Student: The target is the PRC barrel domain of Mycobacterium marinum ribosome maturation factor RimM: EPDTYYDHQLEGLRVRTTAGQDVGVVAEVLHTGAGELLAVKCDSGEVLVPFVGAIVTSVSLDDRILEIDPPDGL

The starting minibinder is: SQSPAAMFKLSIAIQLYEYVLYLASKHKDKKKAAKVKKKAEAAHKKLMNAVAGGENKTALLETTDKLFLKAIRQVRNKNEDPKIKKERNQ

Predicted starting complex, target first:
């Protein structure tokens, strides 16, 4: 699995948790000085997900799915 | 008494704020950048006061994130479709 991606490859991926909960769709990649954040659009607004291995557990460009394991209570 | 989710969201809000300040410092339209920076600084001060006061800050974090995202979008340069790397073990 590659560990580098263009913004356009990540935009549009469906985001779900490792428990199978749908979160939303990646709308945007924010390039900050401290790292990249995925802006995931959902019904209630946007959820910001750091693009780091501790949170983003897998990226499947073929399936168009990005999985996350966020802290409890998100 | 802070939940892990609240601490996580606070760290993201601080990251967004610092990025607003950086983008504003680089923006060509200095009047626009100053307006955006002043608004972001006010929101950041309100958030830090709530943290110091031990207040429930869930709603404030949601409002503050939206304000910082709006600020970023106002003063950033458009992306060139860069490649990014998923960082390990953060």
């Amino acid at each position: 699995e590659p560990d580098t991606y263009y913004d356009h490859q990540l935009e549009g991926l469906r985001v779900r948790t490792t428990a199978g909960q749908d979160v939303g769709v990646v709308a945007e990649v924010l390039h900050t000085g401290a790292g990249e954040l995925l802006a995931v659009k959902c019904d209630s607004g946007e959820v910001l997900v750091p693009f780091v291995g501790a949170i983003v557990t897998s990226v499947s460009l073929d399936d168009r799915i990005l999985e996350i394991d966020p802290p409890d209570g998100l | 008494s802070q939940s892990p989710a609240a601490m996580f969201k606070l760290s993201i809000a601080i990251q967004l704020y610092e990025y607003v300040l950086y983008l504003a410092s680089k923006h060509k339209d200095k009047k626009k950048a100053a307006k955006v920076k002043k608004k972001a600084e006010a929101a950041h001060k309100k958030l830090m006061n709530a943290v110091a006061g031990g207040e429930n800050k869930t709603a404030l974090l949601e409002t503050t994130d939206k304000l910082f995202l709006k600020a970023i979008r106002q003063v950033r340069n458009k992306n060139e479709d860069p490649k990014i790397k998923k960082e390990r073990n953060q």

Tutor: All structures and binding effects here are computed, not measured.

Student: The binder's loop residue Asp81 touches target Tyr6 and hydrogen-bonds to target Asp7 and His8. Does p.Asp81Glu make a weaker binder?

Tutor: Not weaker, just about equivalent in prediction, so the start remains the current lead. Glu81 only touches target Asp7, suggesting those bonds are dispensable here.

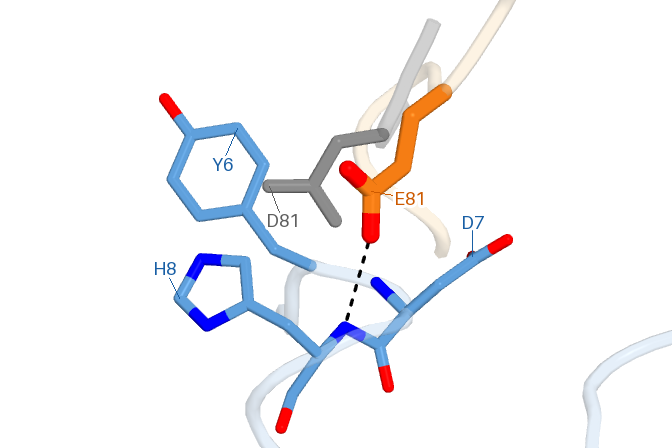
The p.Asp81Glu site, with the old side chain gray, the new orange, and target Tyr6, Asp7 and His8 blue. These views use one predicted model apiece and draw its polar contacts as dashes; the text follows the consensus of the predictions, so the two can differ.

Student: Binder Leu16, in helix 1, rests against target Leu37 and Leu48. Does p.Leu16Glu reduce affinity?

Tutor: Yes, predicted affinity falls sharply. No reliable pose emerges, probably because burying a charge against leucines is costly.

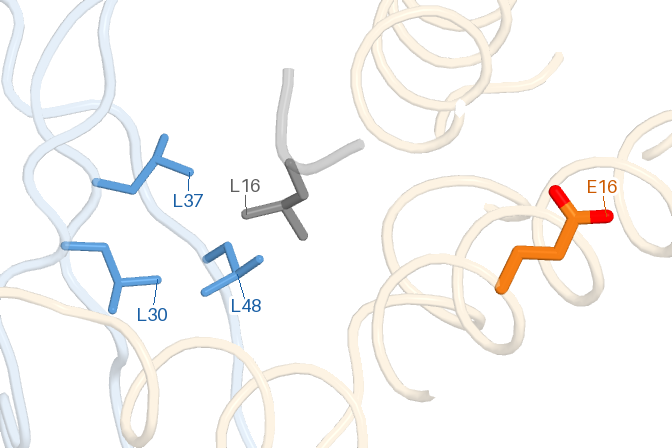
The p.Leu16Glu variant overlaid on the earlier pose, with target Leu30, Leu37 and Leu48.

Student: Neighbouring binder Gln15 hydrogen-bonds to target Thr32 and touches Ala34 and Leu37. Is p.Gln15Phe a gain, a loss or neutral?

Tutor: A predicted loss, with the pose uncertain. Phenylalanine cannot form that hydrogen bond, which may be why.

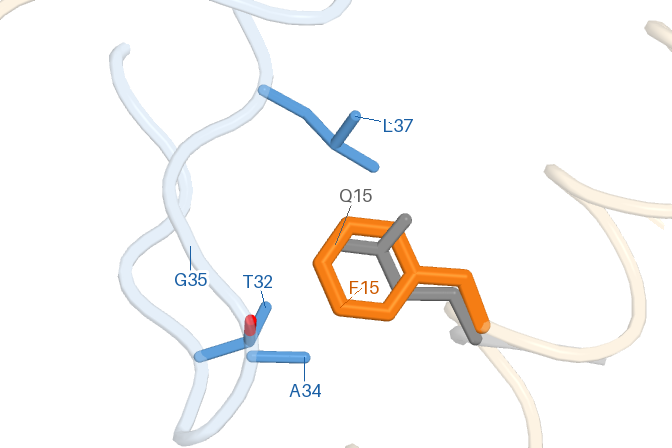
The p.Gln15Phe site with target Thr32, Ala34, Gly35 and Leu37.

Student: The binder's loop Arg76 forms a salt bridge with target Glu28. Its strand residue Ile84 pairs backbones with target Tyr5 and touches Leu10, His31, Glu36 and Phe51. Which way does p.Arg76Glu/p.Ile84Val move binding?

Tutor: Strongly upward in prediction, making this the current lead. Val84 keeps the pairing and contacts target Tyr5, Val29, Glu36 and Phe51, while binder Gln15 gains a bond to target Gly35's backbone. Valine may fit better, but Glu76 now faces a like charge, and neither mutation is tested alone.

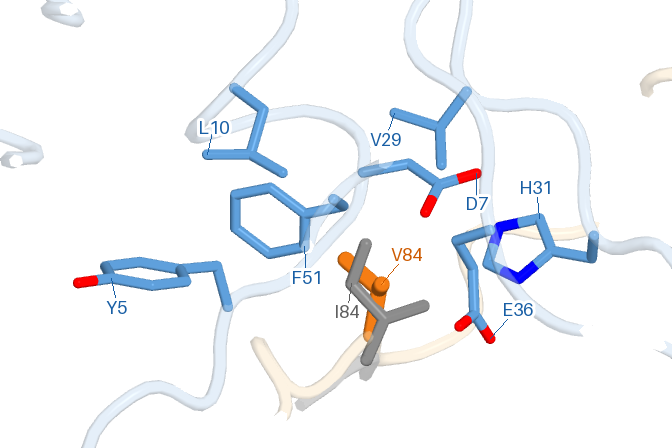
The p.Ile84Val site with target Tyr5, Val29, Glu36 and Phe51.

Student: Binder Glu87, in the tail loop, shares a backbone hydrogen bond with target Gly53. Does p.Glu87Arg make the binder stickier?

Tutor: No, about equally sticky as modelled, so the lead stands. Arg87 adds a backbone bond to target Phe51, while binder Asp81 loses one to target Asp7, perhaps offsetting it.

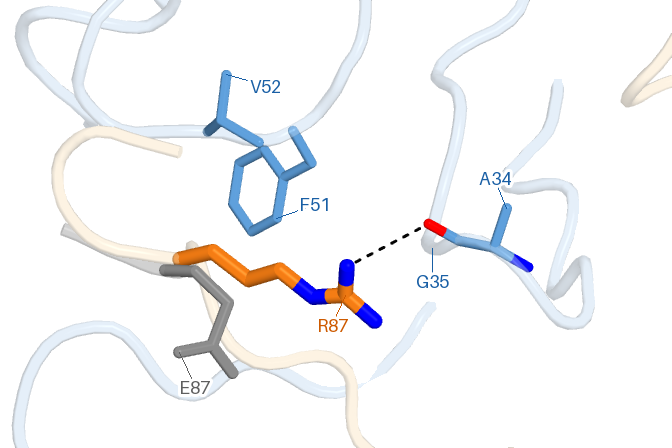
The p.Glu87Arg site with target Ala34, Gly35, Phe51 and Val52.

Student: Binder Arg73, in helix 3, forms salt bridges with target Glu28 and Glu46. Its tail residue Lys86 bonds to the backbones of target Asp3 and Val56 and lies along Phe51 to Gly53. Does p.Arg73Glu/p.Lys86Gly lose or gain affinity?

Tutor: It loses much predicted affinity and has no dependable pose. Charge repulsion, lost lysine packing or both could be responsible.

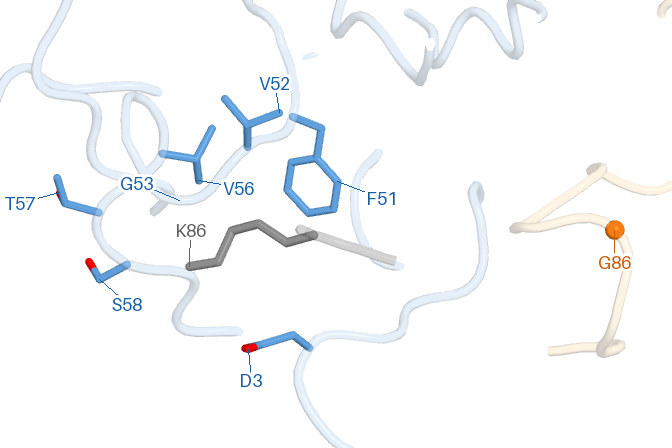
The p.Lys86Gly site overlaid on the earlier pose, with target Asp3, Phe51 and Val56.

Student: Binder Val84 sits against target Tyr5, Val29, Glu36 and Phe51, and binder Glu87 bonds to target Gly53. Does p.Val84Phe/p.Glu87Asn weaken binding?

Tutor: Yes, it is predicted to be far weaker. Phe84 additionally reaches target Asp7, Leu10 and His31, and Asn87 adds a backbone bond to target Phe51. The ring may crowd its site, though the pair leaves the cause open.

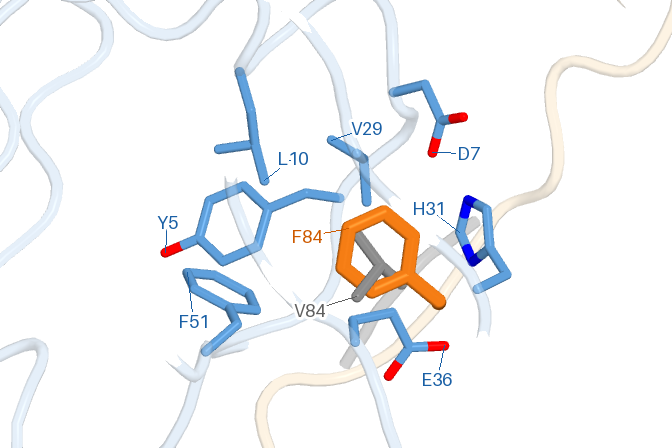
The p.Val84Phe site with target Tyr5, Leu10, His31 and Phe51.

Student: Binder Asp81 bonds to target Asp7 and His8, while the binder's strand residue Lys85 only grazes the target. Does p.Asp81Asn/p.Lys85Thr reduce affinity?

Tutor: Yes, computed affinity drops. Asn81 retains only its contact with target Tyr6, and Thr85 hydrogen-bonds to target Thr4. Glu81 shed the same bonds without penalty earlier, so their loss is an incomplete explanation.

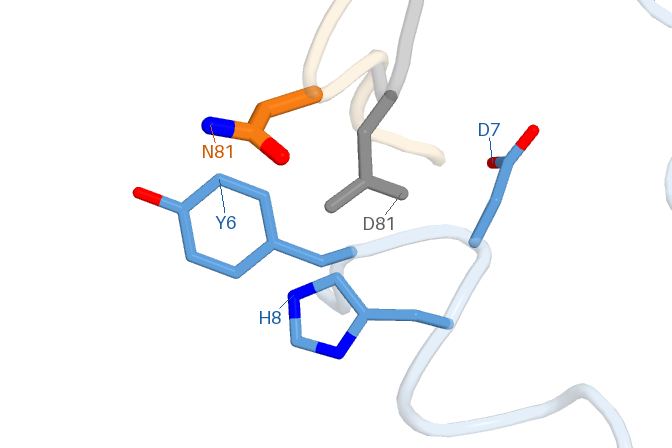
The p.Asp81Asn site with target Tyr6, Asp7 and His8.

Student: Arg88, in the binder's tail, forms a salt bridge with target Asp3. How would you label p.Arg88Glu: gain, loss or neutral?

Tutor: A large predicted loss. Glu88 sits near target Asp3 and probably repels it. Binder Asp81 also loses its bonds to the target's backbone.

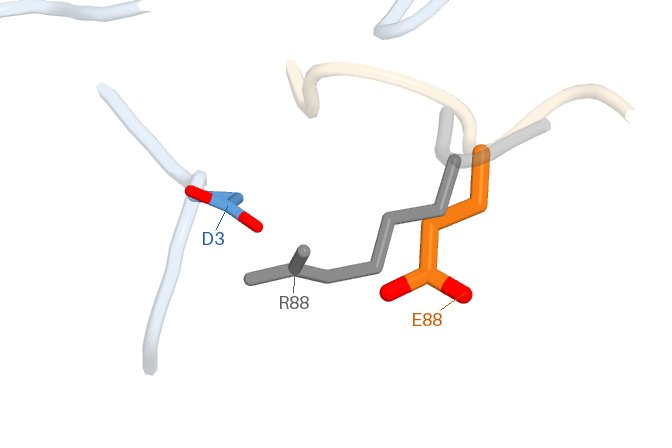
The p.Arg88Glu site with target Asp3.

Student: Binder Arg73 pairs with target Glu28 and Glu46, and Lys83, on the binder's strand, leans on target Thr4 and Tyr6. In which direction does p.Arg73Gln/p.Lys83Asp shift binding?

Tutor: Steeply downward in prediction, with no trustworthy pose. Removing positive charges near an acidic target is a plausible cause, though neither mutation is isolated.

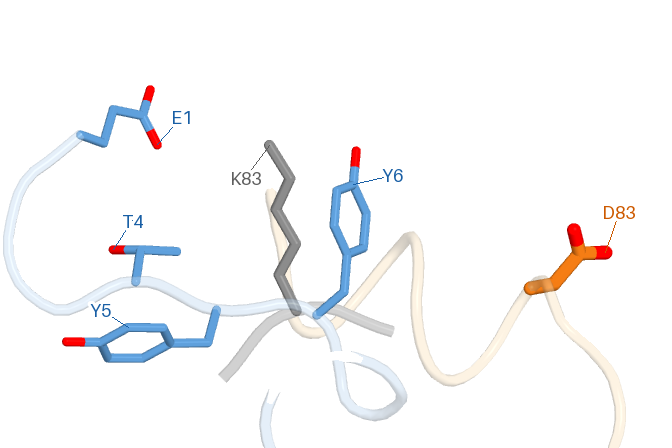
The p.Lys83Asp site overlaid on the earlier pose, with target Glu1, Thr4, Tyr5 and Tyr6.

Student: The binder's loop Pro82 shares a backbone bond with target Asp7 and touches both it and His31. Is p.Pro82Leu stickier?

Tutor: Yes, much stickier as modelled, and it becomes the current lead. Leu82 keeps that bond and the His31 contact. Leucine may fit better or relax the backbone, but the contacts hardly explain the gain.

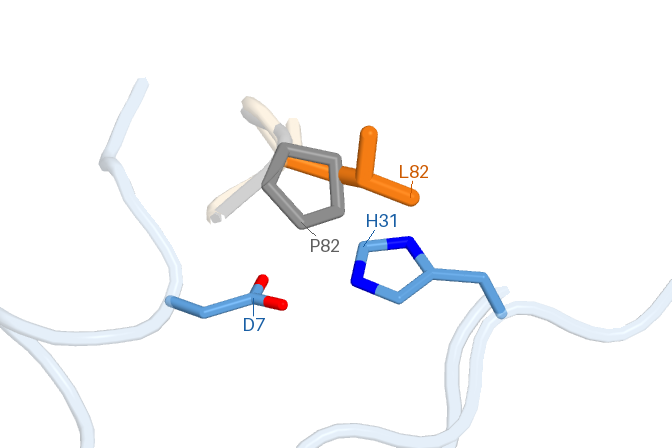
The p.Pro82Leu site with target Asp7 and His31.

Student: Binder Leu82 now rests on target His31, and binder Lys85 still only skims the surface. Does p.Leu82Gly/p.Lys85Val lose or gain affinity?

Tutor: It is expected to lose a great deal. Gly82 still bonds to target Asp7 but no longer meets His31, while Val85 touches target Thr4. Lost packing and a floppier loop may contribute, as may the valine.

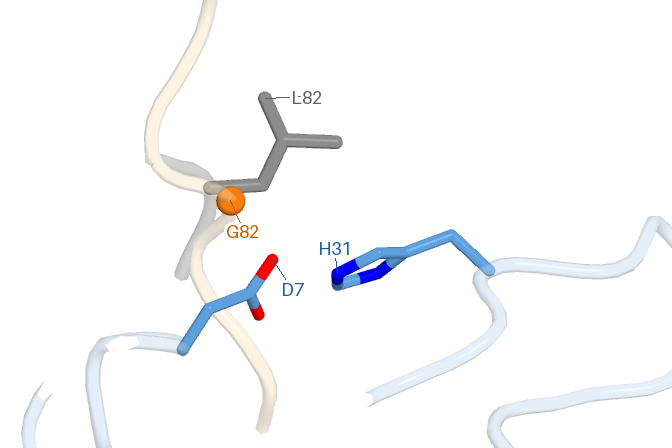
The p.Leu82Gly site with target Asp7 and His31.

Student: Binder Ile12, in helix 1, nestles against target Leu37 and Leu48, and binder Lys66, in helix 3, brushes target Ser44. Is p.Ile12Trp/p.Lys66Asn a weaker binder?

Tutor: Yes, far weaker in prediction. The pose changes, with Trp12 against target Leu30, Glu46 and Leu48, and Asn66 just reaching target Ala34. Tryptophan may be too bulky for the original fit, though it is not tested alone.

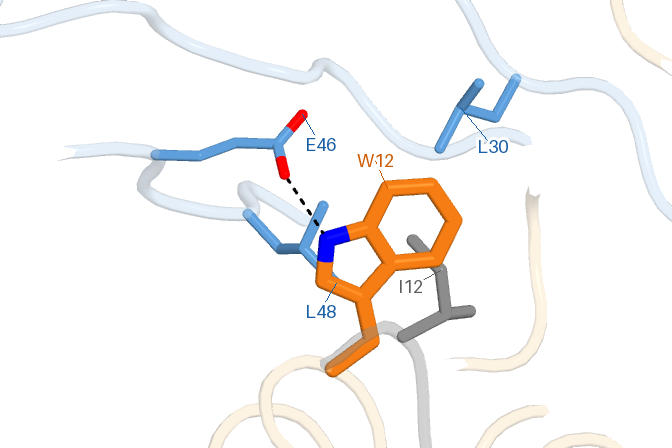
The p.Ile12Trp site, with the old binder overlaid on the new pose, beside target Leu30, Glu46 and Leu48.

Student: Binder Asp65, in helix 3, has no consistent target contact, and binder Glu87 bonds to target Gly53. Does p.Asp65Lys/p.Glu87Arg reduce affinity?

Tutor: No, it raises predicted affinity and becomes the current lead. Lys65 bonds to target Glu46's backbone and touches Leu48, while Arg87 adds a backbone bond to target Phe51. Since p.Glu87Arg alone was neutral at an earlier step, Lys65 probably matters more, its charge suiting this acidic region.

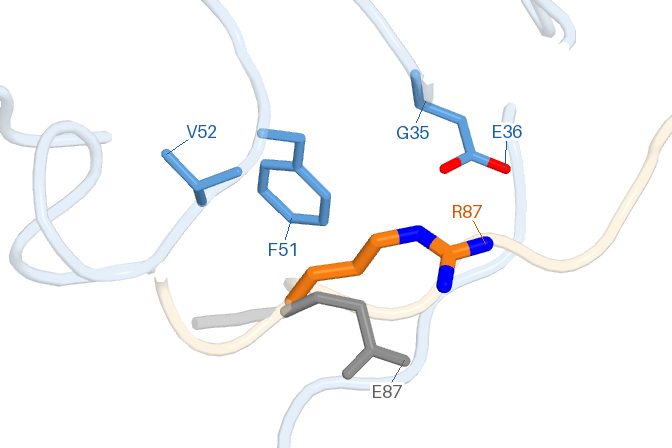
The p.Glu87Arg site with target Gly35, Glu36, Phe51 and Val52.

Student: Binder Lys9, in helix 1, touches target Gly73, and binder Arg88 has no stable partner in this lead. Is p.Lys9Arg/p.Arg88Pro a gain, a loss or neutral?

Tutor: Neutral in prediction, so neither is kept. Arg9 adds a bond to target Gly73's backbone, and Pro88 grazes target Gly53. Unlike glutamate, proline brings no repelling charge, which may be why it is tolerated.

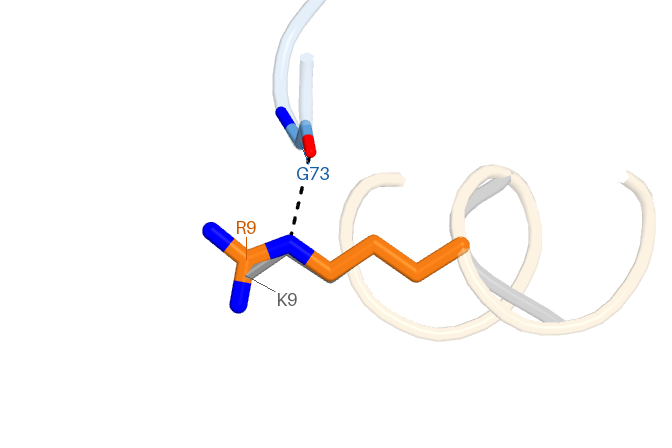
The p.Lys9Arg site with target Gly73.

Student: With binder Lys9 against target Gly73, which way does p.Lys9Arg alone move binding?

Tutor: Neither way appreciably, as computed, and the lead stands. The same extra bond forms, apparently adding little.

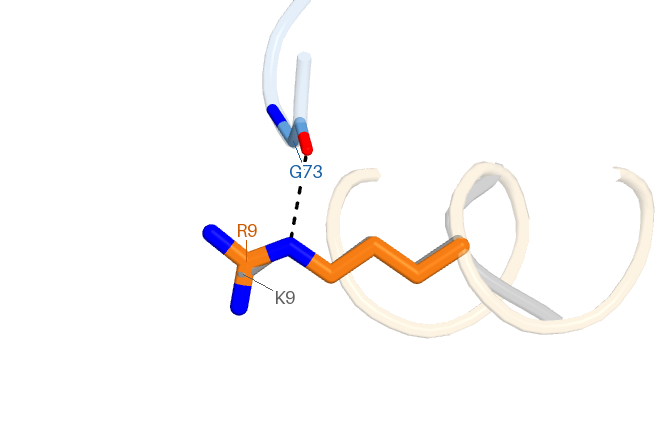
The lone p.Lys9Arg mutation beside target Gly73.

Student: Which design ranks best overall?

Tutor: The one carrying p.Asp65Lys/p.Arg76Glu/p.Pro82Leu/p.Ile84Val/p.Glu87Arg. It has a confidently modelled interface and is predicted to bind far better than the start.

Its sequence is: SQSPAAMFKLSIAIQLYEYVLYLASKHKDKKKAAKVKKKAEAAHKKLMNAVAGGENKTALLETTKKLFLKAIRQVENKNEDLKVKKRRNQ

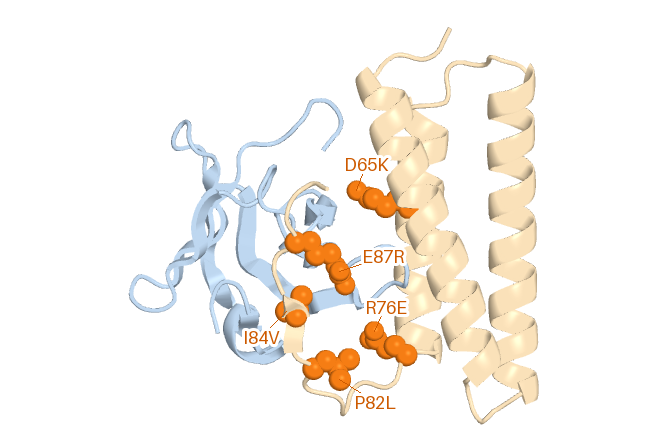
The final complex, with the target pale blue, the binder pale orange and side chains differing from the start as orange spheres.

Student: What does this target want from a binder?

Tutor: The predictions favor hydrophobic binder residues at 8, 12, 16 and 69, covering the target surface around Leu37, Leu48 and Pro50, with binder Gln15 and Tyr19 hydrogen-bonding alongside. They also favor positive side chains at 65 and 73 near the target's glutamates, although the salt bridge from 76 is dispensable.

Along the binder's strand and flanking loops, they favor backbone pairing with the target, leucine at 82 and compact valine at 84, with lysines kept at 83 and 86. They argue against glutamate at 16 or 88 and phenylalanine at 15. Less certainly, because those mutations come in pairs, they disfavor large aromatics at 12 or 84, glycine at 82 or 86, and losing the positive charge at 73.